# Antibody substitutions against ribosomal protein S6e

The target is 30S ribosomal protein S6e from Candidatus Marsarchaeota.

Target sequence: MVEFKIVVSYPDGKAETVIAKDKVATQLIGMKIGDVFDGSLIEKPGFEMVITGGSDSAGFPMVPFIQGGGLIRVLLRDKNGIARRVYRRGSLITESIVQINVKAKKKVEPNGN

Starting antibody Fv, numbered sequentially along each chain: VH: QVQLQESGPGLVKPSETLSLTCTVSGFSTSLSSIHWVRQAPGKGLEWLGVITNNGYTQYNTPFTSRLTISVDTSKNQFSLKLSSVTAADTAVYYCAREYKGYFLHWGQGTLVTVSS VL: EIVLTQSPDFQSVTPKEKVTITCRASQSVHSILHWYQQKPDQSPKLLIKHATTLNSGIPSRFSGSGSGTDFTLTINSLEAEDAATYYCQQAYLAPLTFGQGTKLEIK

Structure prediction before any mutation:
């Protein structure tokens, strides 16, 4: 069965971790960095959730510029300008992912009296 | 409803640039990845590339030097340019909207013929 | 690059028969494999997503199975309208690739 640890970052700077299992986790498969889902999926109604990243079981982070969910060696520069070949996961959520990072955005109310 | 429609010249001369537009409605261009796929007459489907909801592009290996995919958010339009075309580039060209790794919505396709 | 090999390339079938189309990936794509139907002069139409999930509006006679490298599309009771070309597609590793297609015709 598929399971994800979802790290939710709220507008006030607070964060929490939610566990998604079974049907909830399956609905996240195939989403990618930048996708939005209704927070009610993870029992956080009133918020939209924007996927910002994640990591696999070996700790390799997801990146938005690689299509798919596979593991790819990429050339990245550090703060000193030194290029390194590092492993990164693609942007697509698959069963290989263990953690998904999301940013919560409050839904805009249609009438604010 | 989501709609995609390809448009552009049906005839392009060899060595010139094939230029197509995908006009979209029913979704925000900043929230969707748009792929281009082509199909030569009587042949299978070939993935060309994508522009993601975050503005990143990725192209199929044979096309990396000739292909440009872009978006104009003010016009709800995605564009494909393929330079230095030959007869082998004759195909029906599709744009498709990705959702969760699959192509849920497709345009009707437009035939581009490369001929003198 | 992940190559998808479909079998058979072509099949002539009698209505109401069960049809099985296979797709083999050159390396694991996990469950990130999709099936499309394409009729002449039409755009592809999504049938099965993520190997096994039937897309909304697709008849229940269609089903998908498999994971990893071996996948199957099944039509349990073929209807005349199912004459088409069928493609599998993986989105696990770019470049995204399609199988070469399987053409079904009605006898």
């Amino acid at each position: 069965m598929v399971e994800f640890k979802i790290v939710v970052s709220y507008p006030d700077g607070k964060a929490e971790t939610v566990i998604a299992k079974d049907k909830v986790a399956t609905q996240l498969i195939g989403m990618k960095i930048g996708d939005v889902f209704d927070g009610s999926l993870i029992e956080k109604p009133g918020f939209e959730m924007v996927i910002t990243g994640g990591s696999d079981s070996a700790g390799f982070p997801m990146v938005p510029f690689i299509q798919g969910g596979g593991l790819i060696r990429v050339l990245l520069r550090d703060k000193n300008g030194i290029a390194r070949r590092v492993y990164r996961r693609g942007s697509l959520i698959t069963e290989s992912i263990v953690q998904i990072n999301v940013k919560a955005k409050k839904k805009v109310e249609p009438n604010g009296n | 409803q989501v709609q995609l429609q390809e448009s552009g010249p049906g005839l392009v001369k060899p060595s010139e640039t094939l230029s197509l537009t995908c006009t979209v409605s029913g979704f925000s261009t900043s929230l969707s990845s748009i792929h281009w796929v082509r199909q030569a007459p009587g042949k299978g489907l070939e993935w060309l590339g994508v522009i993601t909801n975050n503005g990143y592009t990725q192209y199929n290996t044979p096309f990396t030097s000739r292909l440009t995919i872009s978006v104009d958010t003010s016009k709800n339009q995605f564009s494909l340019k393929l330079s230095s075309v030959t007869a082998a580039d004759t195909a029906v060209y599709y744009c498709a909207r990705e959702y969760k790794g699959y192509f849920l919505h497709w345009g009707q396709g437009t035939l581009v013929t490369v001929s003198s | 690059e992940i190559v998808l090999t479909q079998s058979p390339d072509f099949q002539s079938v009698t209505p109401k028969e069960k049809v099985t189309i296979t797709c083999r990936a050159s390396q694991s794509v996990h469950s990130i494999l999709h099936w499309y139907q394409q009729k002449p002069d039409q755009s592809p139409k999504l049938l099965i997503k993520h190997a096994t999930t039937l897309n909304s509006g697709i008849p229940s006679r269609f089903s998908g199975s498999g994971s990893g490298t071996d996948f199957t599309l099944t039509i349990n009771s073929l209807e005349a309208e199912d004459a088409a070309t069928y493609y599998c597609q993986q989105a696990y590793l770019a470049p995204l690739t399609f199988g070469q297609g399987t053409k079904l015709e009605i006898k």

Every structure and binding effect here is computed rather than measured.

Round 1. Heavy N54 hydrogen-bonds to the target's I33 backbone, heavy E98 forms a salt bridge with target K32, and light Y92 contacts target G69, G70, R89 and T94. Would heavy N54V, heavy E98Y and light Y92Q together help or hurt? Result: they hurt predicted binding badly. No reliable pose emerges, so no single substitution can be blamed. The starting design remains the baseline.

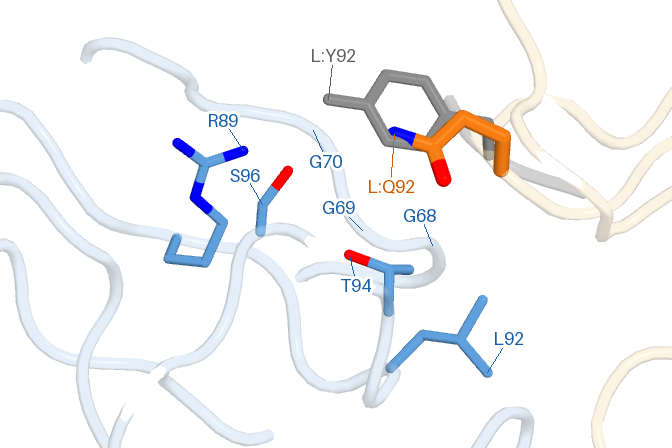
Light Y92Q near target G69, G70, R89 and T94, with the old side chain gray, the new one orange and target residues blue. Dashes in these pictures mark polar contacts in a single prediction; some don't hold up in repeat predictions, and the text doesn't count them.

Round 2. Heavy T29 has no lasting contact with the target. Does heavy T29V hurt or help predicted binding? Result: neither. Valine makes no lasting contact either, and heavy E98 keeps its salt bridge to target K32 while losing its packing there. The baseline stands.

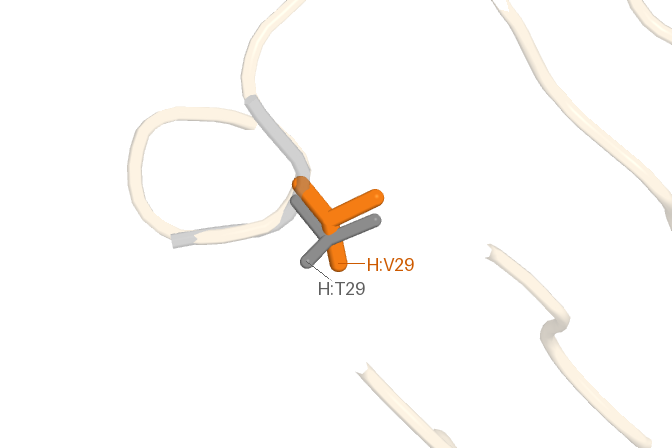
Heavy T29V, with no target residue close enough to draw.

Round 3. Heavy N54 offers a polar amide to the target's I33 backbone. Which way does predicted affinity move with heavy N54L? Result: upward. Leucine trades the hydrogen bond for packing against target I33 and G34, suggesting that nonpolar contact is worth more here. Heavy N54L joins the baseline.

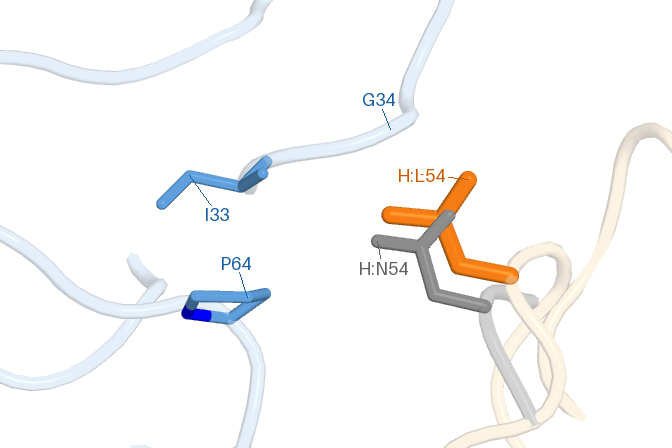
Heavy N54L beside target I33, G34 and P64.

Round 4. Heavy G101 only grazes target G30 and L92. Is heavy G101S expected to enhance or reduce affinity? Result: it is expected to enhance it. Serine rests against target L92, probably filling a small gap, although light A94 loses contact with target Q67. Heavy G101S is carried forward.

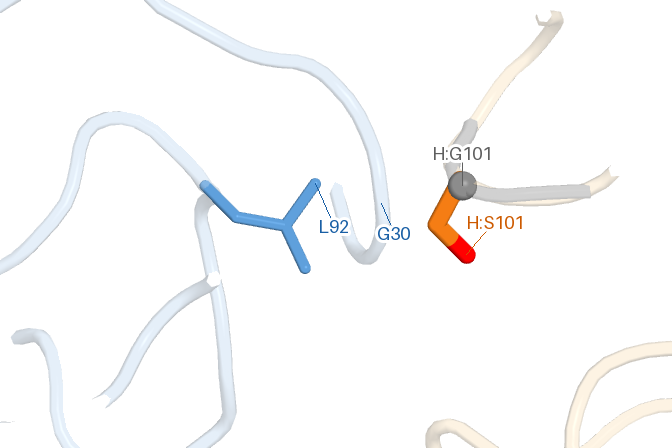
Heavy G101S with target G30 and L92.

Round 5. Heavy S33 hydrogen-bonds to target K32. Is the modelled effect of heavy S33R enhancing, neutral or detrimental? Result: detrimental. Arginine gains a salt bridge to target D35 but presses its positive charge against target K32, and repulsion likely outweighs the gain. Light S31 also loses its hydrogen bond to target E95. Serine stays.

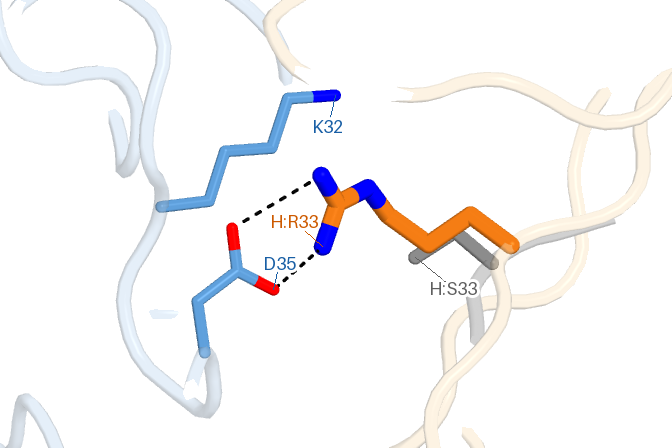
Heavy S33R near target K32 and D35.

Round 6. Light L93 lies against target I72. Does light L93N make a weaker binder? Result: no, predicted binding is about unchanged. Asparagine hydrogen-bonds to the target's G70 backbone, while the I72 contact and light Y92's backbone bond to G70 disappear. The changes seem to cancel, and leucine stays.

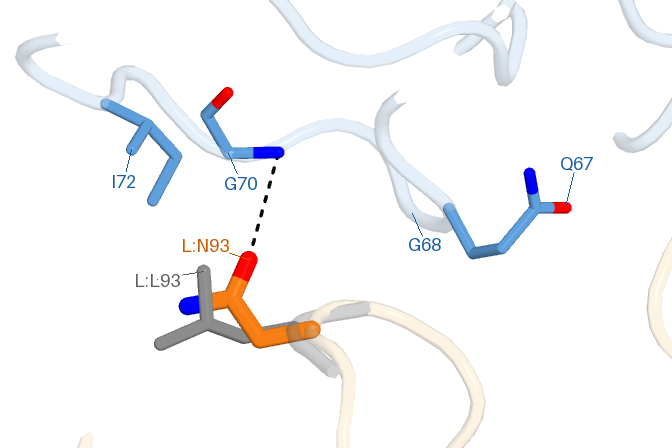
Light L93N among target Q67, G68, G70 and I72.

Round 7. Light H30 just brushes target E95 and S96. Would light H30N help or hurt the predicted interaction? Result: neither, really. Asparagine hydrogen-bonds to target S96, and light L93 and A94 pick up contacts with target G70 and Q67. The contacts don't explain the lack of benefit, and the baseline holds.

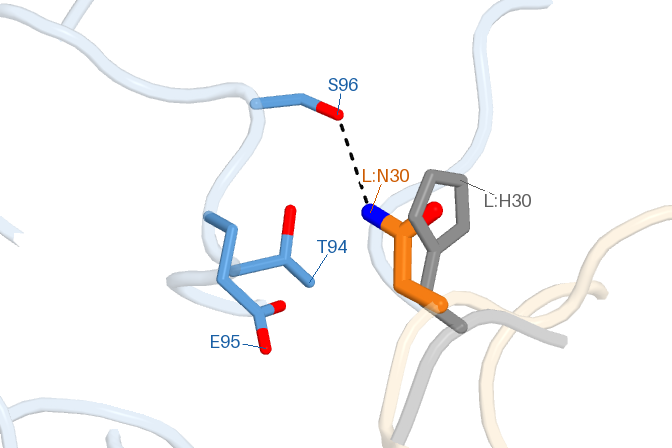
Light H30N beside target T94, E95 and S96.

Round 8. Heavy S101 sits against target L92. Does heavy S101H hurt or help predicted binding? Result: it hurts, by a lot. Histidine touches target G30 and L92, but light Y92 lets go of target R89 and T94, and light S31 loses its bond to target E95. A space that suits serine may be too tight for a ring, displacing the light chain. Serine stays.

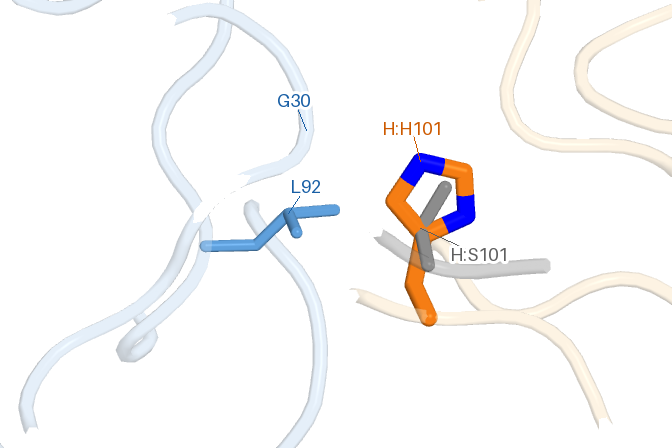
Heavy S101H with target G30 and L92.

Round 9. Heavy I34 makes no consistent target contact, heavy Q58 touches target Q67 and hydrogen-bonds to its backbone, and light H30 skims target E95 and S96. Which way does predicted affinity move with heavy I34W, heavy Q58T and light H30L? Result: upward. Heavy W34 still has no consistent contact, heavy T58 keeps only the packing, and light L30 settles against target T94 and E95. Light S31 loses its bond to target E95. This round cannot separate the three, and all enter the baseline.

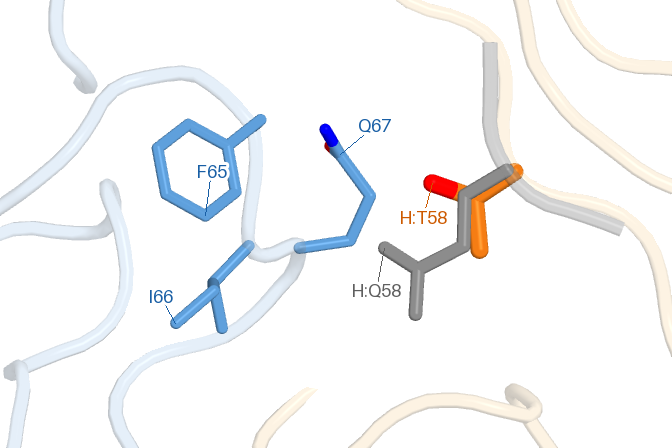
Heavy Q58T near target F65, I66 and Q67.

Round 10. Heavy S33 bonds to target K32, light S31 hardly reaches target E95, and light Y92 engages target G69, G70, R89 and T94. Are heavy S33E, light S31K and light Y92H together expected to enhance or reduce affinity? Result: they are expected to do neither. Glutamate meets target K32 but also nears the negative D35, possibly offsetting any attraction. Lysine finds no stable partner, and histidine keeps the backbone-to-backbone bonds with both target glycines. None is kept.

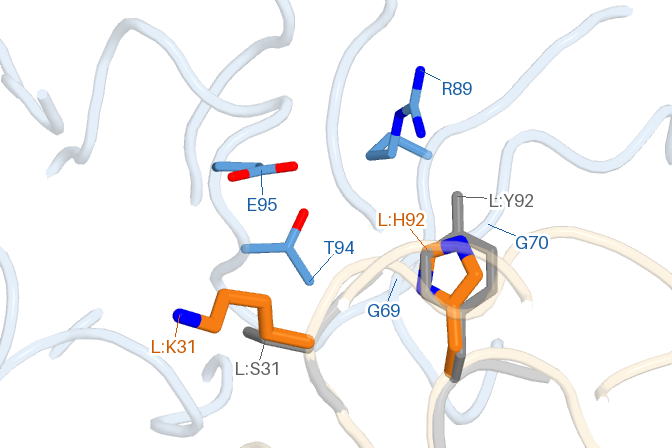
Light Y92H and S31K with target G69, G70, R89, T94 and E95.

Round 11. Heavy Y56 leans on target P64 and F65. Is the computed effect of heavy Y56F enhancing, neutral or detrimental? Result: neutral. Phenylalanine makes the same contacts, so the hydroxyl appears dispensable. The baseline keeps tyrosine.

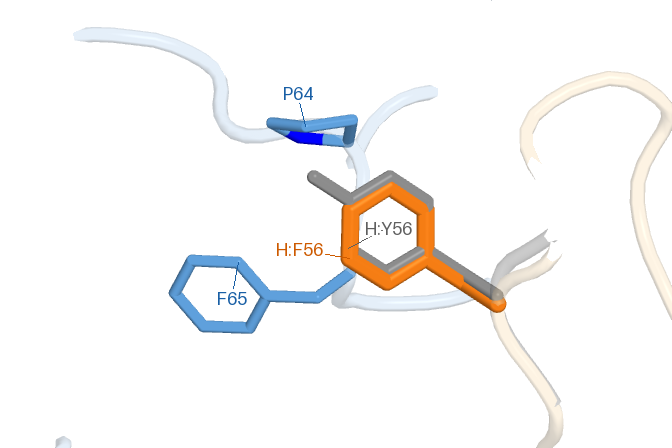
Heavy Y56F beside target P64 and F65.

Round 12. Light Y92 pairs its backbone with target G69 and G70, packs against both and target T94, and hydrogen-bonds to target R89. Does light Y92H alone weaken binding? Result: no, predicted binding is much the same. Histidine retains just the backbone pairing and the G69 packing, which may be the essential part. Tyrosine stays.

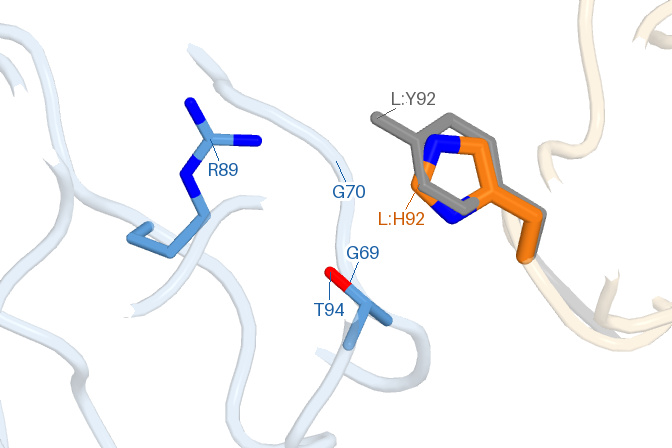
Light Y92H among target G69, G70, R89 and T94.

Round 13. Heavy K100 hydrogen-bonds to the target's Q27 backbone and lies along its G30 and M31. Would heavy K100L help or hurt the predicted interaction? Result: neither, really. Leucine preserves the packing, hinting that lysine contributes mainly through its carbon chain. Heavy N53 stops packing against target G34 and heavy S101 loses a backbone bond to target G30, at no evident net cost. Lysine stays.

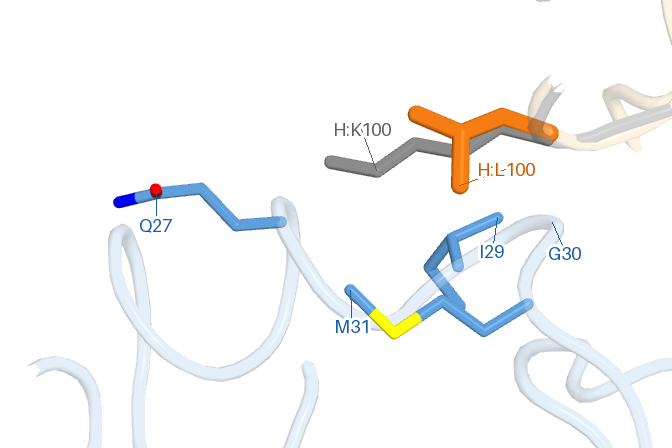
Heavy K100L near target Q27, I29, G30 and M31.

Round 14. Heavy E98 forms a salt bridge with target K32. Is heavy E98R expected to enhance or reduce affinity? Result: it is expected to reduce it. Arginine puts a positive charge beside that lysine, likely turning attraction into repulsion. New hydrogen bonds, including one from arginine to target Q67, do not compensate. Glutamate stays.

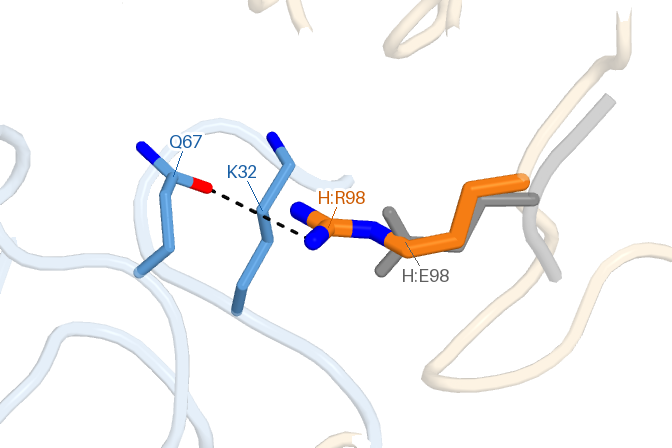
Heavy E98R with target K32 and Q67.

Round 15. Light L30 rests on target T94 and E95. Is the modelled effect of the reversal, light L30H, enhancing, neutral or detrimental? Result: neutral. Histidine again only brushes target E95 and S96, so round 9's gain probably owes more to one or both heavy substitutions. The baseline keeps leucine.

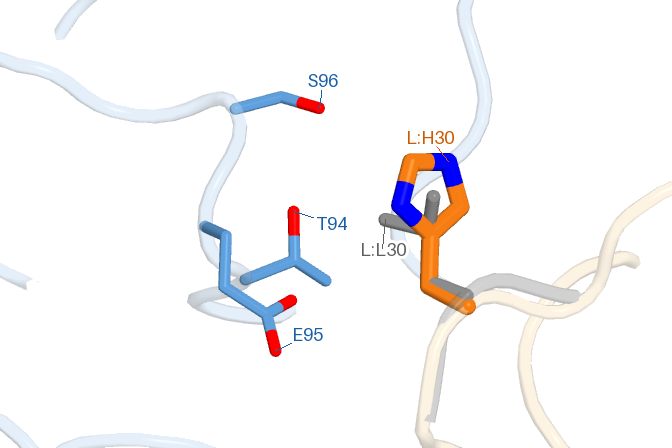
Light L30H beside target T94, E95 and S96.

The best design in the series is the round 9 baseline, carrying heavy I34W, N54L, Q58T and G101S plus light H30L. It is predicted to bind far better than the start, with a confidently modelled interface.

Final sequence: VH: QVQLQESGPGLVKPSETLSLTCTVSGFSTSLSSWHWVRQAPGKGLEWLGVITNLGYTTYNTPFTSRLTISVDTSKNQFSLKLSSVTAADTAVYYCAREYKSYFLHWGQGTLVTVSS VL: EIVLTQSPDFQSVTPKEKVTITCRASQSVLSILHWYQQKPDQSPKLLIKHATTLNSGIPSRFSGSGSGTDFTLTINSLEAEDAATYYCQQAYLAPLTFGQGTKLEIK

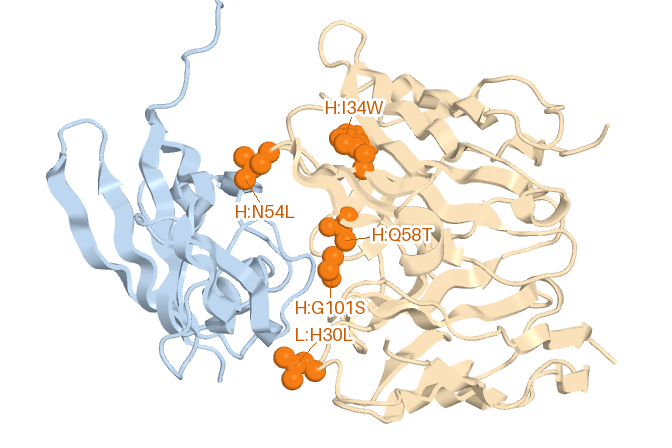
The final complex, with the target pale blue, the binder pale orange and side chains that differ from the start as orange spheres.

So what does this target want? The predictions favor an acidic heavy 98 and a small polar heavy 33 facing target K32, leucine at heavy 54 against target I33 and G34, and serine at heavy 101 beside target L92. They also favor heavy W34 and T58, tested only together.

Other contact positions look more tolerant. Heavy 56 takes tyrosine or phenylalanine over target P64 and F65, heavy 100 takes lysine or leucine along target G30 and M31, and light 92 takes tyrosine or histidine with its backbone paired to target G69 and G70. The predictions argue against arginine near target K32, a bulky ring at heavy 101, and combining heavy N54V and E98Y with light Y92Q.